# Side-chain chemistry of a minibinder against a halobacterial SCP2 domain

Exposed methionines next to charged and polar side chains pose a chemical problem: a binder must cover flexible, oily surface without depriving the neighboring polar groups of partners. This site on the SCP2 sterol-binding domain-containing protein from Halobacteria presents such a mixture, spread over helices and loops.

Target sequence: MAYEFPSEAWMEEYKNRLNESEEYGEQGAGWGVGFDGDFIFHIVADDRLPEDRYFYIALEDGKCTAVKEVDDLDEVEHGFVMRGAYSDWQKLNDGEMGAIDGMMSGVFDLEGDMQKVMQYSGAAVAMTETSASIDTEYAY

The binder has 66 residues, with two helices joined by a loop.

Starting sequence: SPREHFRRLGREAEAMLANFFEKYPHDVNGDPVNPSPESEAALRELAFQKEERSADLARAARAADQ

This is the structural model for those sequences.
């Protein structure tokens, strides 16, 4: 079954697959325990996507507990923002780029504690492997 | 190819980070669990490697997007 990206339906499937992933459960253990581990995925408009999209992803202790499309960064509390162009999110979702190399190269921008993200690089790998497993139809 | 090179560098950076934190665990506050002169030296080397690898990754990303 193909899921349109970007959409809440895609994010809901992503949440389901993260919660089924043994690797993410192991590598994400401890994330968000004692600090706000929730993310905004900020998909920046480019020549294909007409306006920015924002998705809230709640992450705690190896589980994804909520996903929701939001209108801006201020709608929900979050500890982190991962920001990149729509076309670069496609590369990430297709497995052509990892989250860590996207951030280290400057292709993606991170708001939040980069040292914590680096400490949990195994979870980041599991997250991008999960996104790459989704049969995705790109809306734009 | 430029894309294969970029992805290879990314996988190497991911492996480097995973190996470091497996060998030198840190708590939820980001503090080392068992600090030692060896872990302090490894942390300095990690910081150096991150700087060098970031520069290489930025160049490779630009080449892959040509």
């Amino acid at each position: 079954m193909a899921y349109e990206f970007p959409s809440e339906a895609w994010m809901e499937e992503y949440k389901n697959r993260l919660n089924e992933s043994e690797e993410y459960g192991e590598q994400g253990a401890g994330w968000g325990v004692g600090f706000d581990g929730d993310f905004i995925f900020h998909i920046v408009a480019d020549d294909r996507l007409p306006e920015d999209r924002y998705f809230y992803i709640a992450l705690e202790d190896g589980k994804c507990t909520a996903v929701k499309e939001v209108d801006d960064l201020d709608e929900v509390e979050h500890g982190f923002v991962m920001r990149g162009a729509y076309s670069d999110w496609q590369k990430l979702n297709d497995g052509e780029m990892g989250a860590i190399d996207g951030m280290m190269s400057g292709v993606f921008d991170l708001e939040g504690d980069m040292q914590k993200v680096m400490q949990y690089s195994g979870a980041a790998v599991a997250m991008t492997e999960t996104s790459a497993s989704i049969d995705t139809e790109y809306a734009y | 190819s430029p894309r294969e090179h970029f992805r290879r560098l990314g996988r190497e950076a991911e492996a480097m980070l995973a190996n470091f934190f497996e060998k030198y665990p840190h708590d939820v506050n980001g503090d080392p669990v068992n600090p030692s002169p060896e872990s302090e030296a490894a942390l300095r080397e990690l910081a150096f490697q991150k700087e060098e690898r970031s520069a290489d990754l930025a160049r490779a990303a630009r080449a892959a997007d040509q």

Every structure and binding effect described here is computed rather than measured. Each round compares a variant with the baseline, the best design up to that point. Mutations always refer to the binder.

## 1. Ala13Arg

Ala13, in helix 1, rests against target Met104. The takeaway for Ala13Arg is that predicted binding deteriorates sharply. The variant has no reliable placement on the target, probably because a long, charged side chain fits poorly against this nonpolar surface. The starting design remains the baseline.

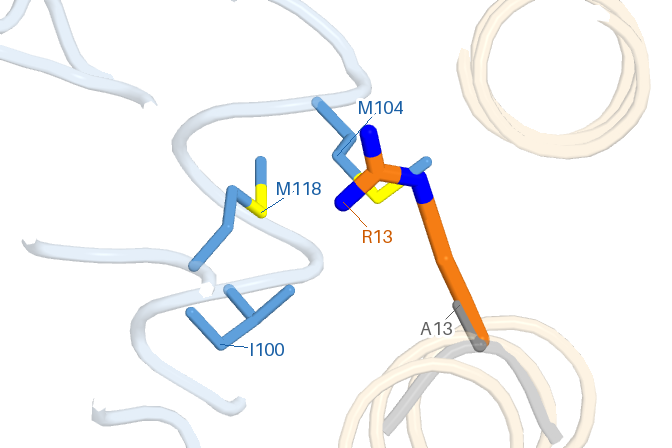
Ala13Arg is overlaid on the baseline pose, with the old side chain in gray, the new one in orange, and target Ile100, Met104 and Met118 in blue. The close-ups each come from a single predicted structure, whose polar contacts are dashed; the discussion ignores those that don't recur across predictions.

## 2. Leu17Ile + Asn29Asp

Leu17 in helix 1 contacts target Met118 and Ser121, while Asn29 in the loop only grazes target Lys116. Against the baseline, the double mutant is predicted to bind more strongly, and both mutations are carried forward.

Ile17 keeps the Met118 contact but not Ser121, Asp29 still only brushes Lys116, and binder Ser54 now meets target Met104. The branched isoleucine may adjust helix packing, or the new negative charge may weakly attract the lysine. Neither mutation can be credited separately.

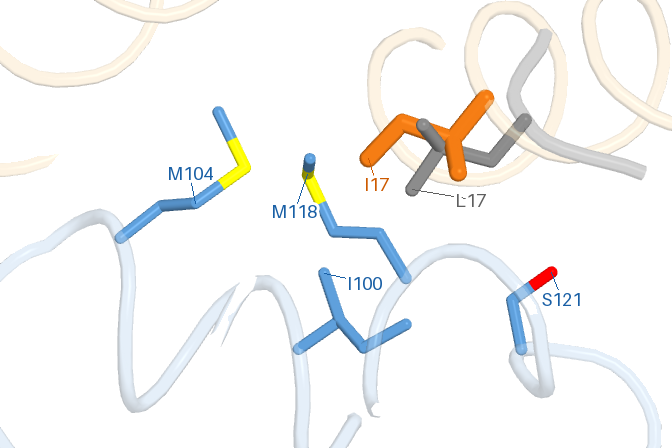
Leu17Ile is shown with target Ile100, Met104, Met118 and Ser121.

## 3. Phe6Tyr

Phe6, in helix 1, lies against target Met97 and Ser105. In the Phe6Tyr variant, the modelled interaction is greatly strengthened, making this the new baseline.

Tyr6 packs against target Met97 and Asp101 and hydrogen-bonds to both the side chain and backbone of Asp101. Binder Arg7 also gains contact with target Glu96 and a hydrogen bond to the backbone of target Gly95. The added hydroxyl plausibly supplies a polar anchor while the ring continues to cover the methionine.

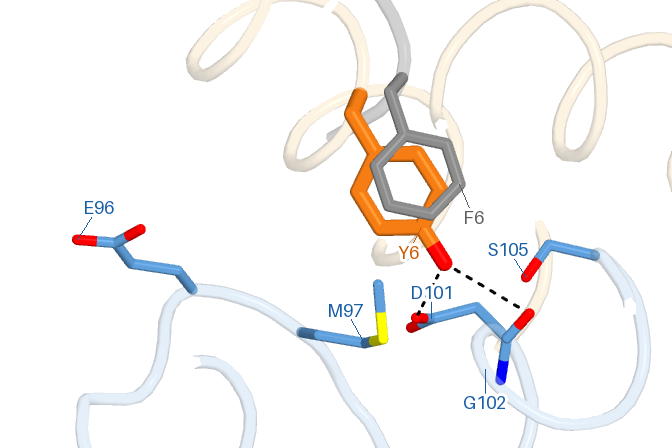
Phe6Tyr is shown with target Glu96, Met97, Asp101, Gly102 and Ser105.

## 4. Gly30Ser

Gly30 sits in the loop, just within reach of target Lys116 and Gln119. Should the binder carry Gly30Ser, its affinity is expected to fall steeply, so glycine stays. No dependable complex emerges. The loop may need a backbone conformation that glycine adopts easily, or it may lack room for a side chain.

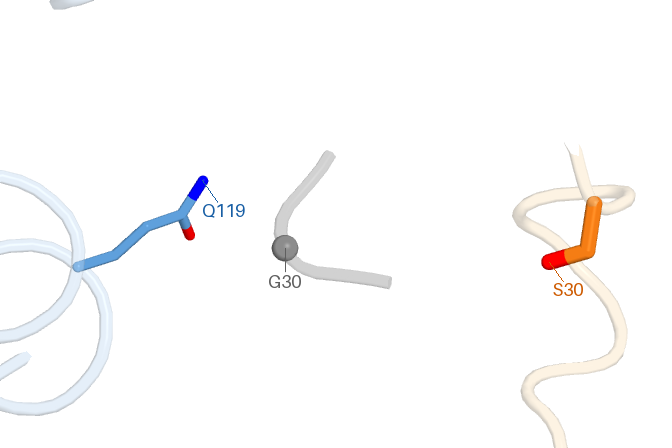
Gly30Ser is overlaid on the baseline pose beside target Gln119.

## 5. Ala58Thr

Ala58, in helix 2, touches target Ser105. Under Ala58Thr, computed affinity goes down, and alanine is retained. Thr58 replaces the packing contact with a hydrogen bond to the Ser105 backbone. That bond may not repay the cost of a bulkier, β-branched residue, which suits a helix less well than alanine does.

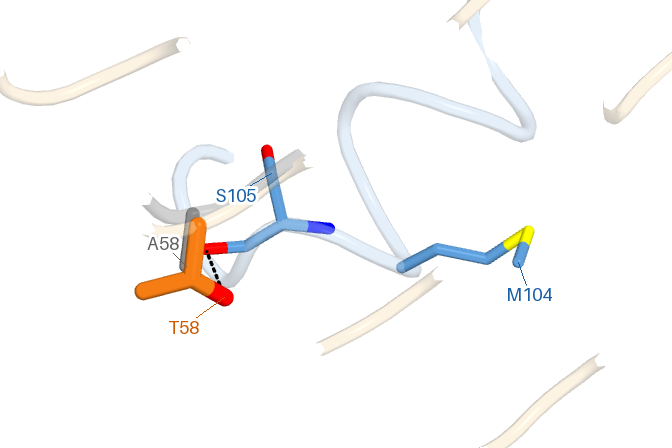
Ala58Thr is shown with target Met104 and Ser105.

## 6. Tyr6Arg

Tyr6 covers target Met97 and both packs against and hydrogen-bonds to target Asp101. The verdict on Tyr6Arg is that predicted binding deteriorates severely, and the baseline stands. The variant cannot be positioned with confidence. Arginine could in principle pair with the aspartate, but its charge apparently cannot substitute for an aromatic ring.

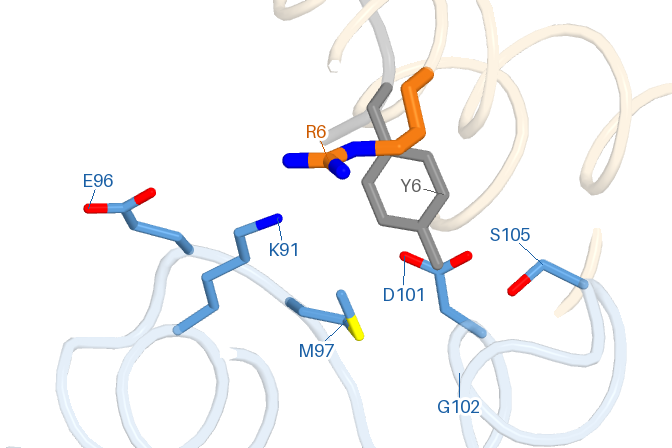
Tyr6Arg is shown with target Lys91, Glu96, Met97, Asp101, Gly102 and Ser105.

## 7. His26Phe + Asp65Glu

His26 in the loop leans on target Gln119. Asp65, at the end of helix 2, forms a salt bridge with target Lys91 near the like-charged target Asp88. Compared with the baseline, the pair gives far weaker predicted binding and is set aside.

The bound arrangement is uncertain. Phenylalanine removes the histidine's polar nitrogens, and glutamate moves the charge farther from the backbone. Either or both could be responsible.

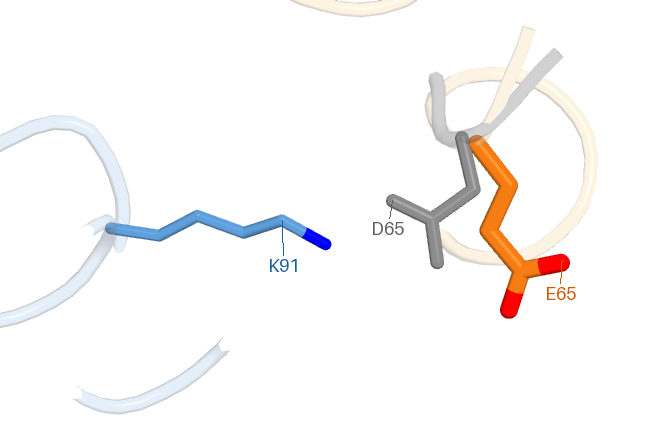
Asp65Glu is overlaid on the baseline pose beside target Lys91.

## 8. Leu46Phe

Leu46, in helix 2, makes no consistent contact with the target. In the Leu46Phe variant, the computed interaction is strengthened, and the mutation joins the baseline.

Phe46 reaches target Met118, probably because the larger ring spans a gap and pairs well with methionine's polarizable sulfur. In the binder loop, Val28 gains contact with target Phe35, and Gly30 forms a backbone hydrogen bond to target Gln115. Binder Lys50 loses its contact with target Met114.

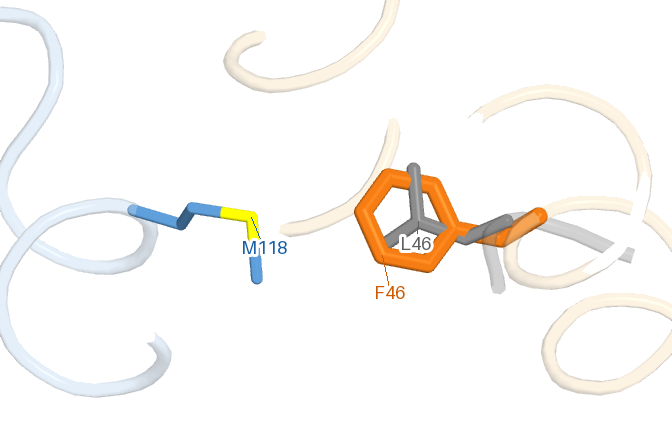
Leu46Phe is shown with target Met118.

## 9. Tyr6Phe + Glu14Val

Tyr6 contacts target Met97 and hydrogen-bonds to target Asp101. Glu14, also in helix 1, touches target Val125 but holds its negative charge near Asp101. Should the binder carry both mutations, its predicted affinity will hold roughly steady. The baseline is unchanged.

Phe6 packs against target Met97, Asp101 and Ser105 without the hydrogen bonds, and Val14 meets target Ile100. Binder Arg7 shifts its salt bridge from target Asp101 to Glu96 and releases target Gly95 and Met97. Since tyrosine outperforms phenylalanine in round 3, relief of charge repulsion or new packing at position 14 may offset the lost hydroxyl, though Glu14Val is not tested alone.

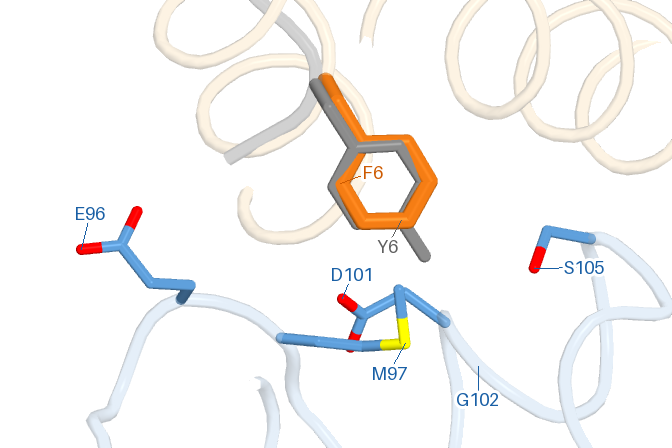
Tyr6Phe is shown with target Glu96, Met97, Asp101, Gly102 and Ser105.

## 10. Tyr6Asn + Gly30Asn

Tyr6 engages target Met97 and Asp101, and the Gly30 backbone bonds to target Gln115. The upshot for this pair is that modelled binding deteriorates drastically, and neither mutation is kept. No well-defined complex is obtained. Losing the ring and losing the glycine are both plausible causes, in line with rounds 6 and 4.

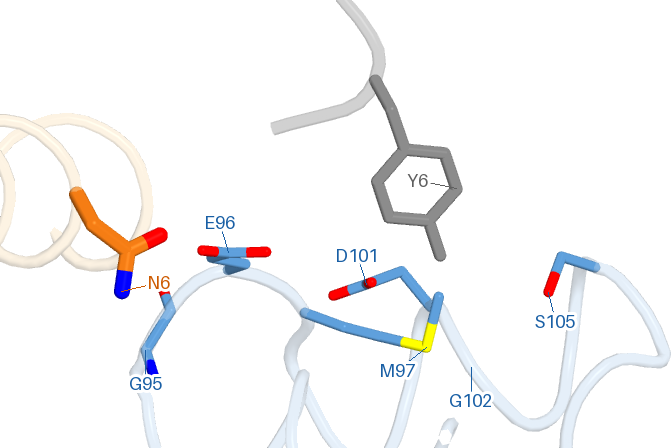
Tyr6Asn is overlaid on the baseline pose with target Gly95, Glu96, Met97, Asp101, Gly102 and Ser105.

## 11. Ala13Leu

The methyl group of Ala13 faces target Met104. Relative to the baseline, Ala13Leu is predicted to bind far more weakly and is dropped.

Leu13 still touches Met104, but binder Tyr6 loses its packing and side-chain hydrogen bond with target Asp101, and binder Arg7 loses its bond to target Gly95. Binder Lys50 now meets Met104, while binder Arg3 approaches the like-charged target Lys91. Extra bulk seems to displace helix 1. Together with Ala13Arg, this suggests a size limit regardless of polarity.

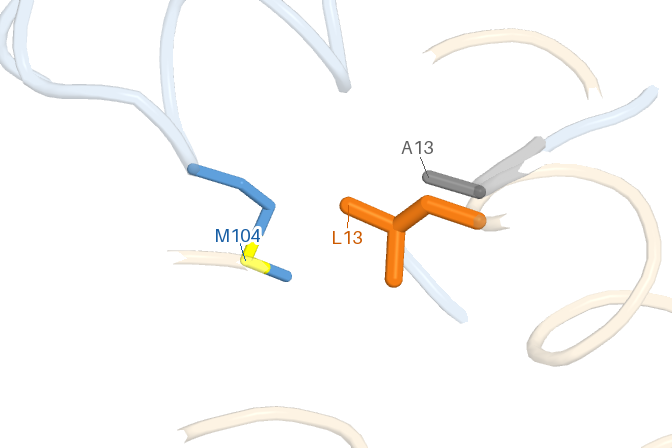
Ala13Leu is shown with target Met104.

## 12. Val28Ile

Val28, in the loop, contacts target Phe35 and makes a backbone hydrogen bond to target Lys116. Under Val28Ile, predicted affinity holds about steady, so valine remains. Ile28 keeps both interactions and also reaches target Gly34. There appears to be room for the extra carbon, but little benefit from it.

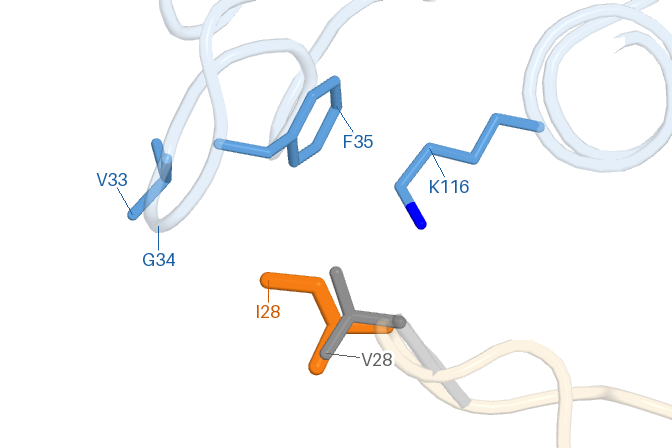
Val28Ile is shown with target Val33, Gly34, Phe35 and Lys116.

## 13. Ala41Glu

Ala41, in helix 2, has no persistent partner on the target. The takeaway for Ala41Glu is that computed binding is essentially unchanged, and the baseline keeps alanine. Glu41 likewise finds no partner, so its charge is presumably accommodated by solvent.

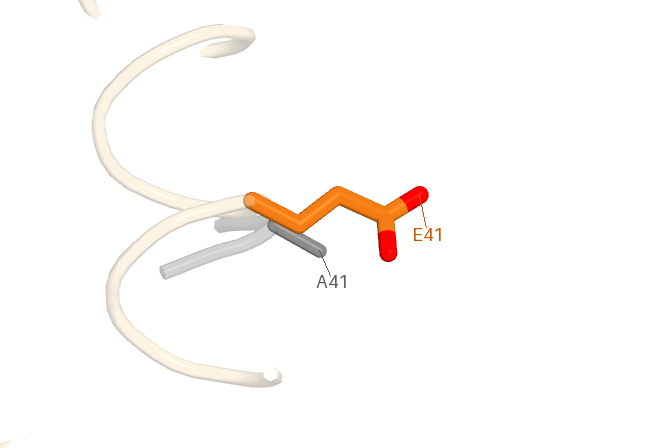
Ala41Glu is shown with no target residue close enough to draw.

## 14. His26Asn

The ring of His26 lies against target Gln119. Set against the baseline, His26Asn gives much weaker predicted binding, and histidine stays. The variant lacks a trustworthy binding geometry. Asparagine retains hydrogen-bonding groups, so the shape of the ring may matter for packing or loop support. Round 7 hints that a ring alone may not suffice, although its second mutation clouds that comparison.

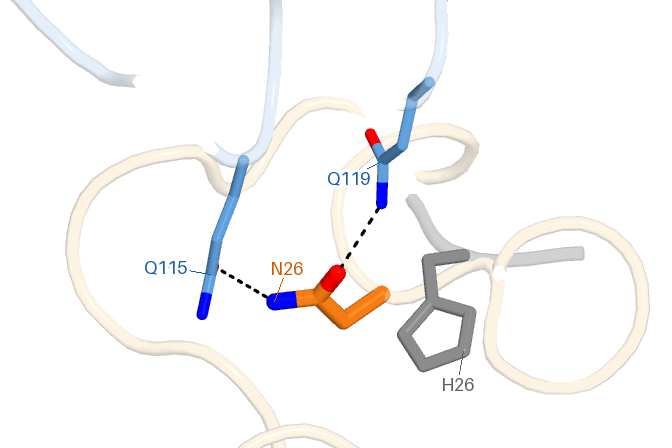
His26Asn is shown with target Gln115 and Gln119.

## 15. Arg3Ile

Arg3, near the start of helix 1, makes only glancing contact with target Glu96 in the baseline. Should the binder carry Arg3Ile, its affinity is expected to fall sharply, so arginine is kept. No convincing pose results. So slight a contact does not explain the loss, although longer-range attraction to the acidic patch may contribute.

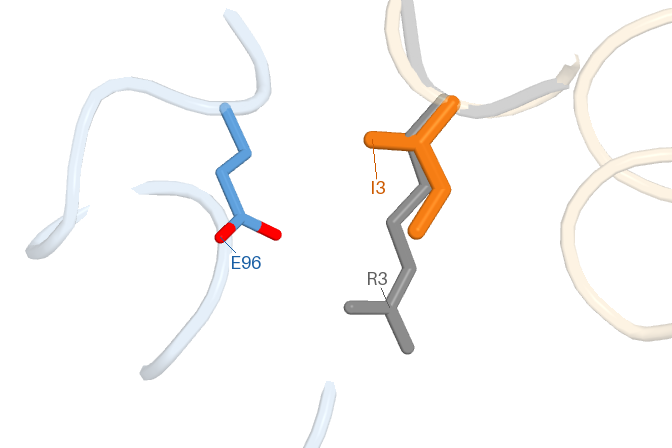
Arg3Ile is overlaid on the baseline pose beside target Glu96.

## 16. Phe46Ile

Phe46 extends from helix 2 to target Met118. Under Phe46Ile, modelled affinity goes down steeply, and phenylalanine is retained. The binder's placement becomes unreliable. Both leucine and isoleucine fare worse here than phenylalanine, suggesting that the ring's reach and flat face matter beyond simple hydrophobicity.

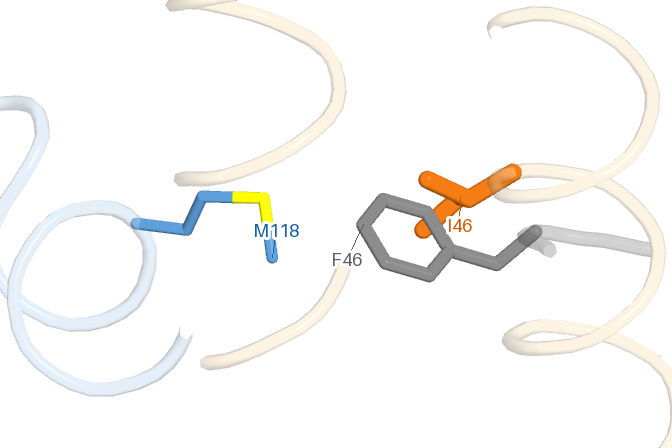
Phe46Ile is overlaid on the baseline pose beside target Met118.

## 17. Ala13Gly + Ala58Val

Ala13 and Ala58 rest on target Met104 and Ser105, respectively. In the double mutant, the predicted interaction is greatly weakened, and both alanines stay.

No credible complex is available to inspect. Glycine removes a packing methyl and tends to destabilize helices, while valine adds β-branched bulk much as threonine does in round 5. Their effects cannot be separated.

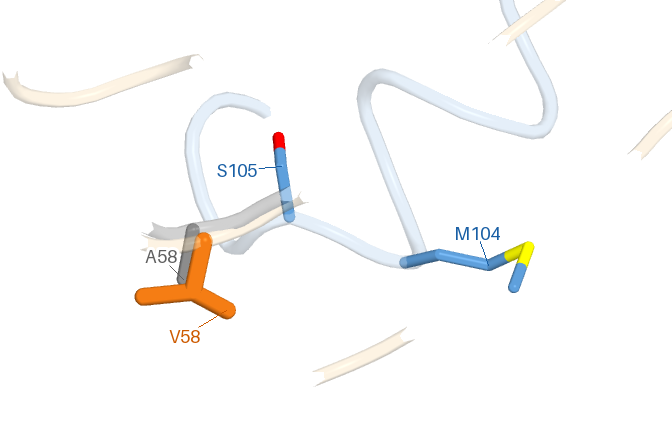
Ala58Val is overlaid on the baseline pose with target Met104 and Ser105.

## 18. Arg7Asp

Arg7, in helix 1, hydrogen-bonds to the backbone of target Gly95, lies along target Glu96 and Met97, and forms a salt bridge with target Asp101. The result for Arg7Asp is that predicted binding deteriorates severely, leaving the baseline in place. The variant has no secure pose. Aspartate is probably too short to make these contacts, and its charge would be repelled by the acidic patch.

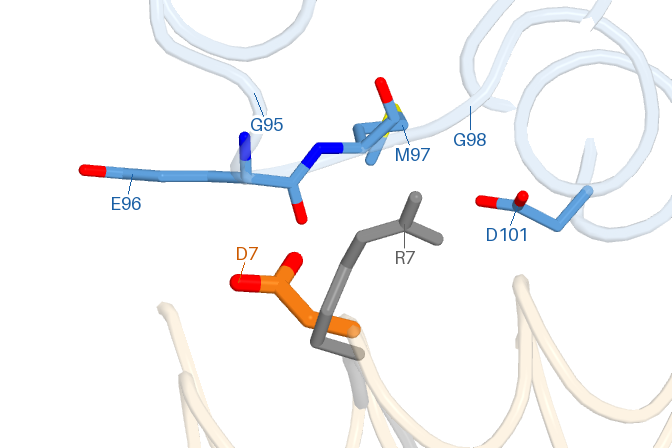
Arg7Asp is overlaid on the baseline pose with target Gly95, Glu96, Met97, Gly98 and Asp101.

## The resulting design

The best design in the series carries Phe6Tyr + Leu17Ile + Asn29Asp + Leu46Phe. It is predicted to bind far better than the starting design, and its interface is modelled with confidence.

Final sequence: SPREHYRRLGREAEAMIANFFEKYPHDVDGDPVNPSPESEAALREFAFQKEERSADLARAARAADQ

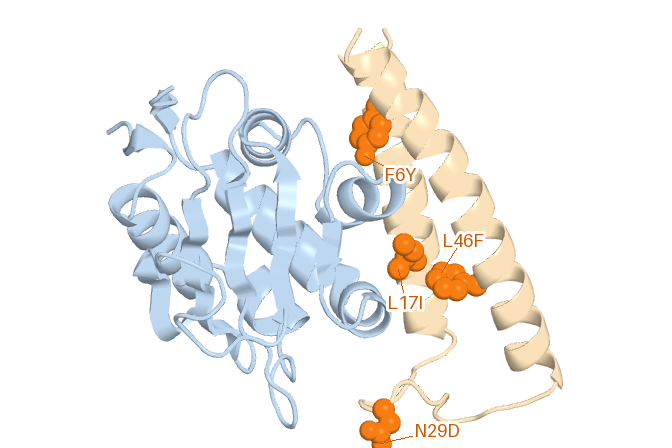
The whole final complex is shown with the target in pale blue, the binder in pale orange, and side chains that differ from the start as orange spheres.

## What this target wants from a binder

At the patch formed by target Glu96, Met97 and Asp101, the predictions favor an aromatic ring beside a long, positive side chain. Binder Tyr6 combines packing with hydrogen bonds, and Arg7 supplies the complementary charge. Arginine is also preferred to isoleucine at position 3, for less evident reasons.

Against target Met104 and Ser105, they favor small, helix-forming alanines at binder positions 13 and 58, with Ser54 and Leu57 packing alongside. Around target Met118, they favor phenylalanine at binder position 46, joining the nonpolar cover of Ile17 and Phe21.

The binder loop holds target Gln115, Lys116 and Gln119 largely through backbone hydrogen bonds, and the predictions favor keeping its His26 and Gly30. Position 28 accepts valine or isoleucine, while position 41, away from the interface, tolerates glutamate.

The predictions argue against added bulk at 13, β-branching at 58, loss of the rings at 6, 26 or 46, a negative charge at 7, and side chains at 30. A new hydrogen bond or contact does not by itself raise predicted affinity, and it appears to help most when the surrounding fit is preserved.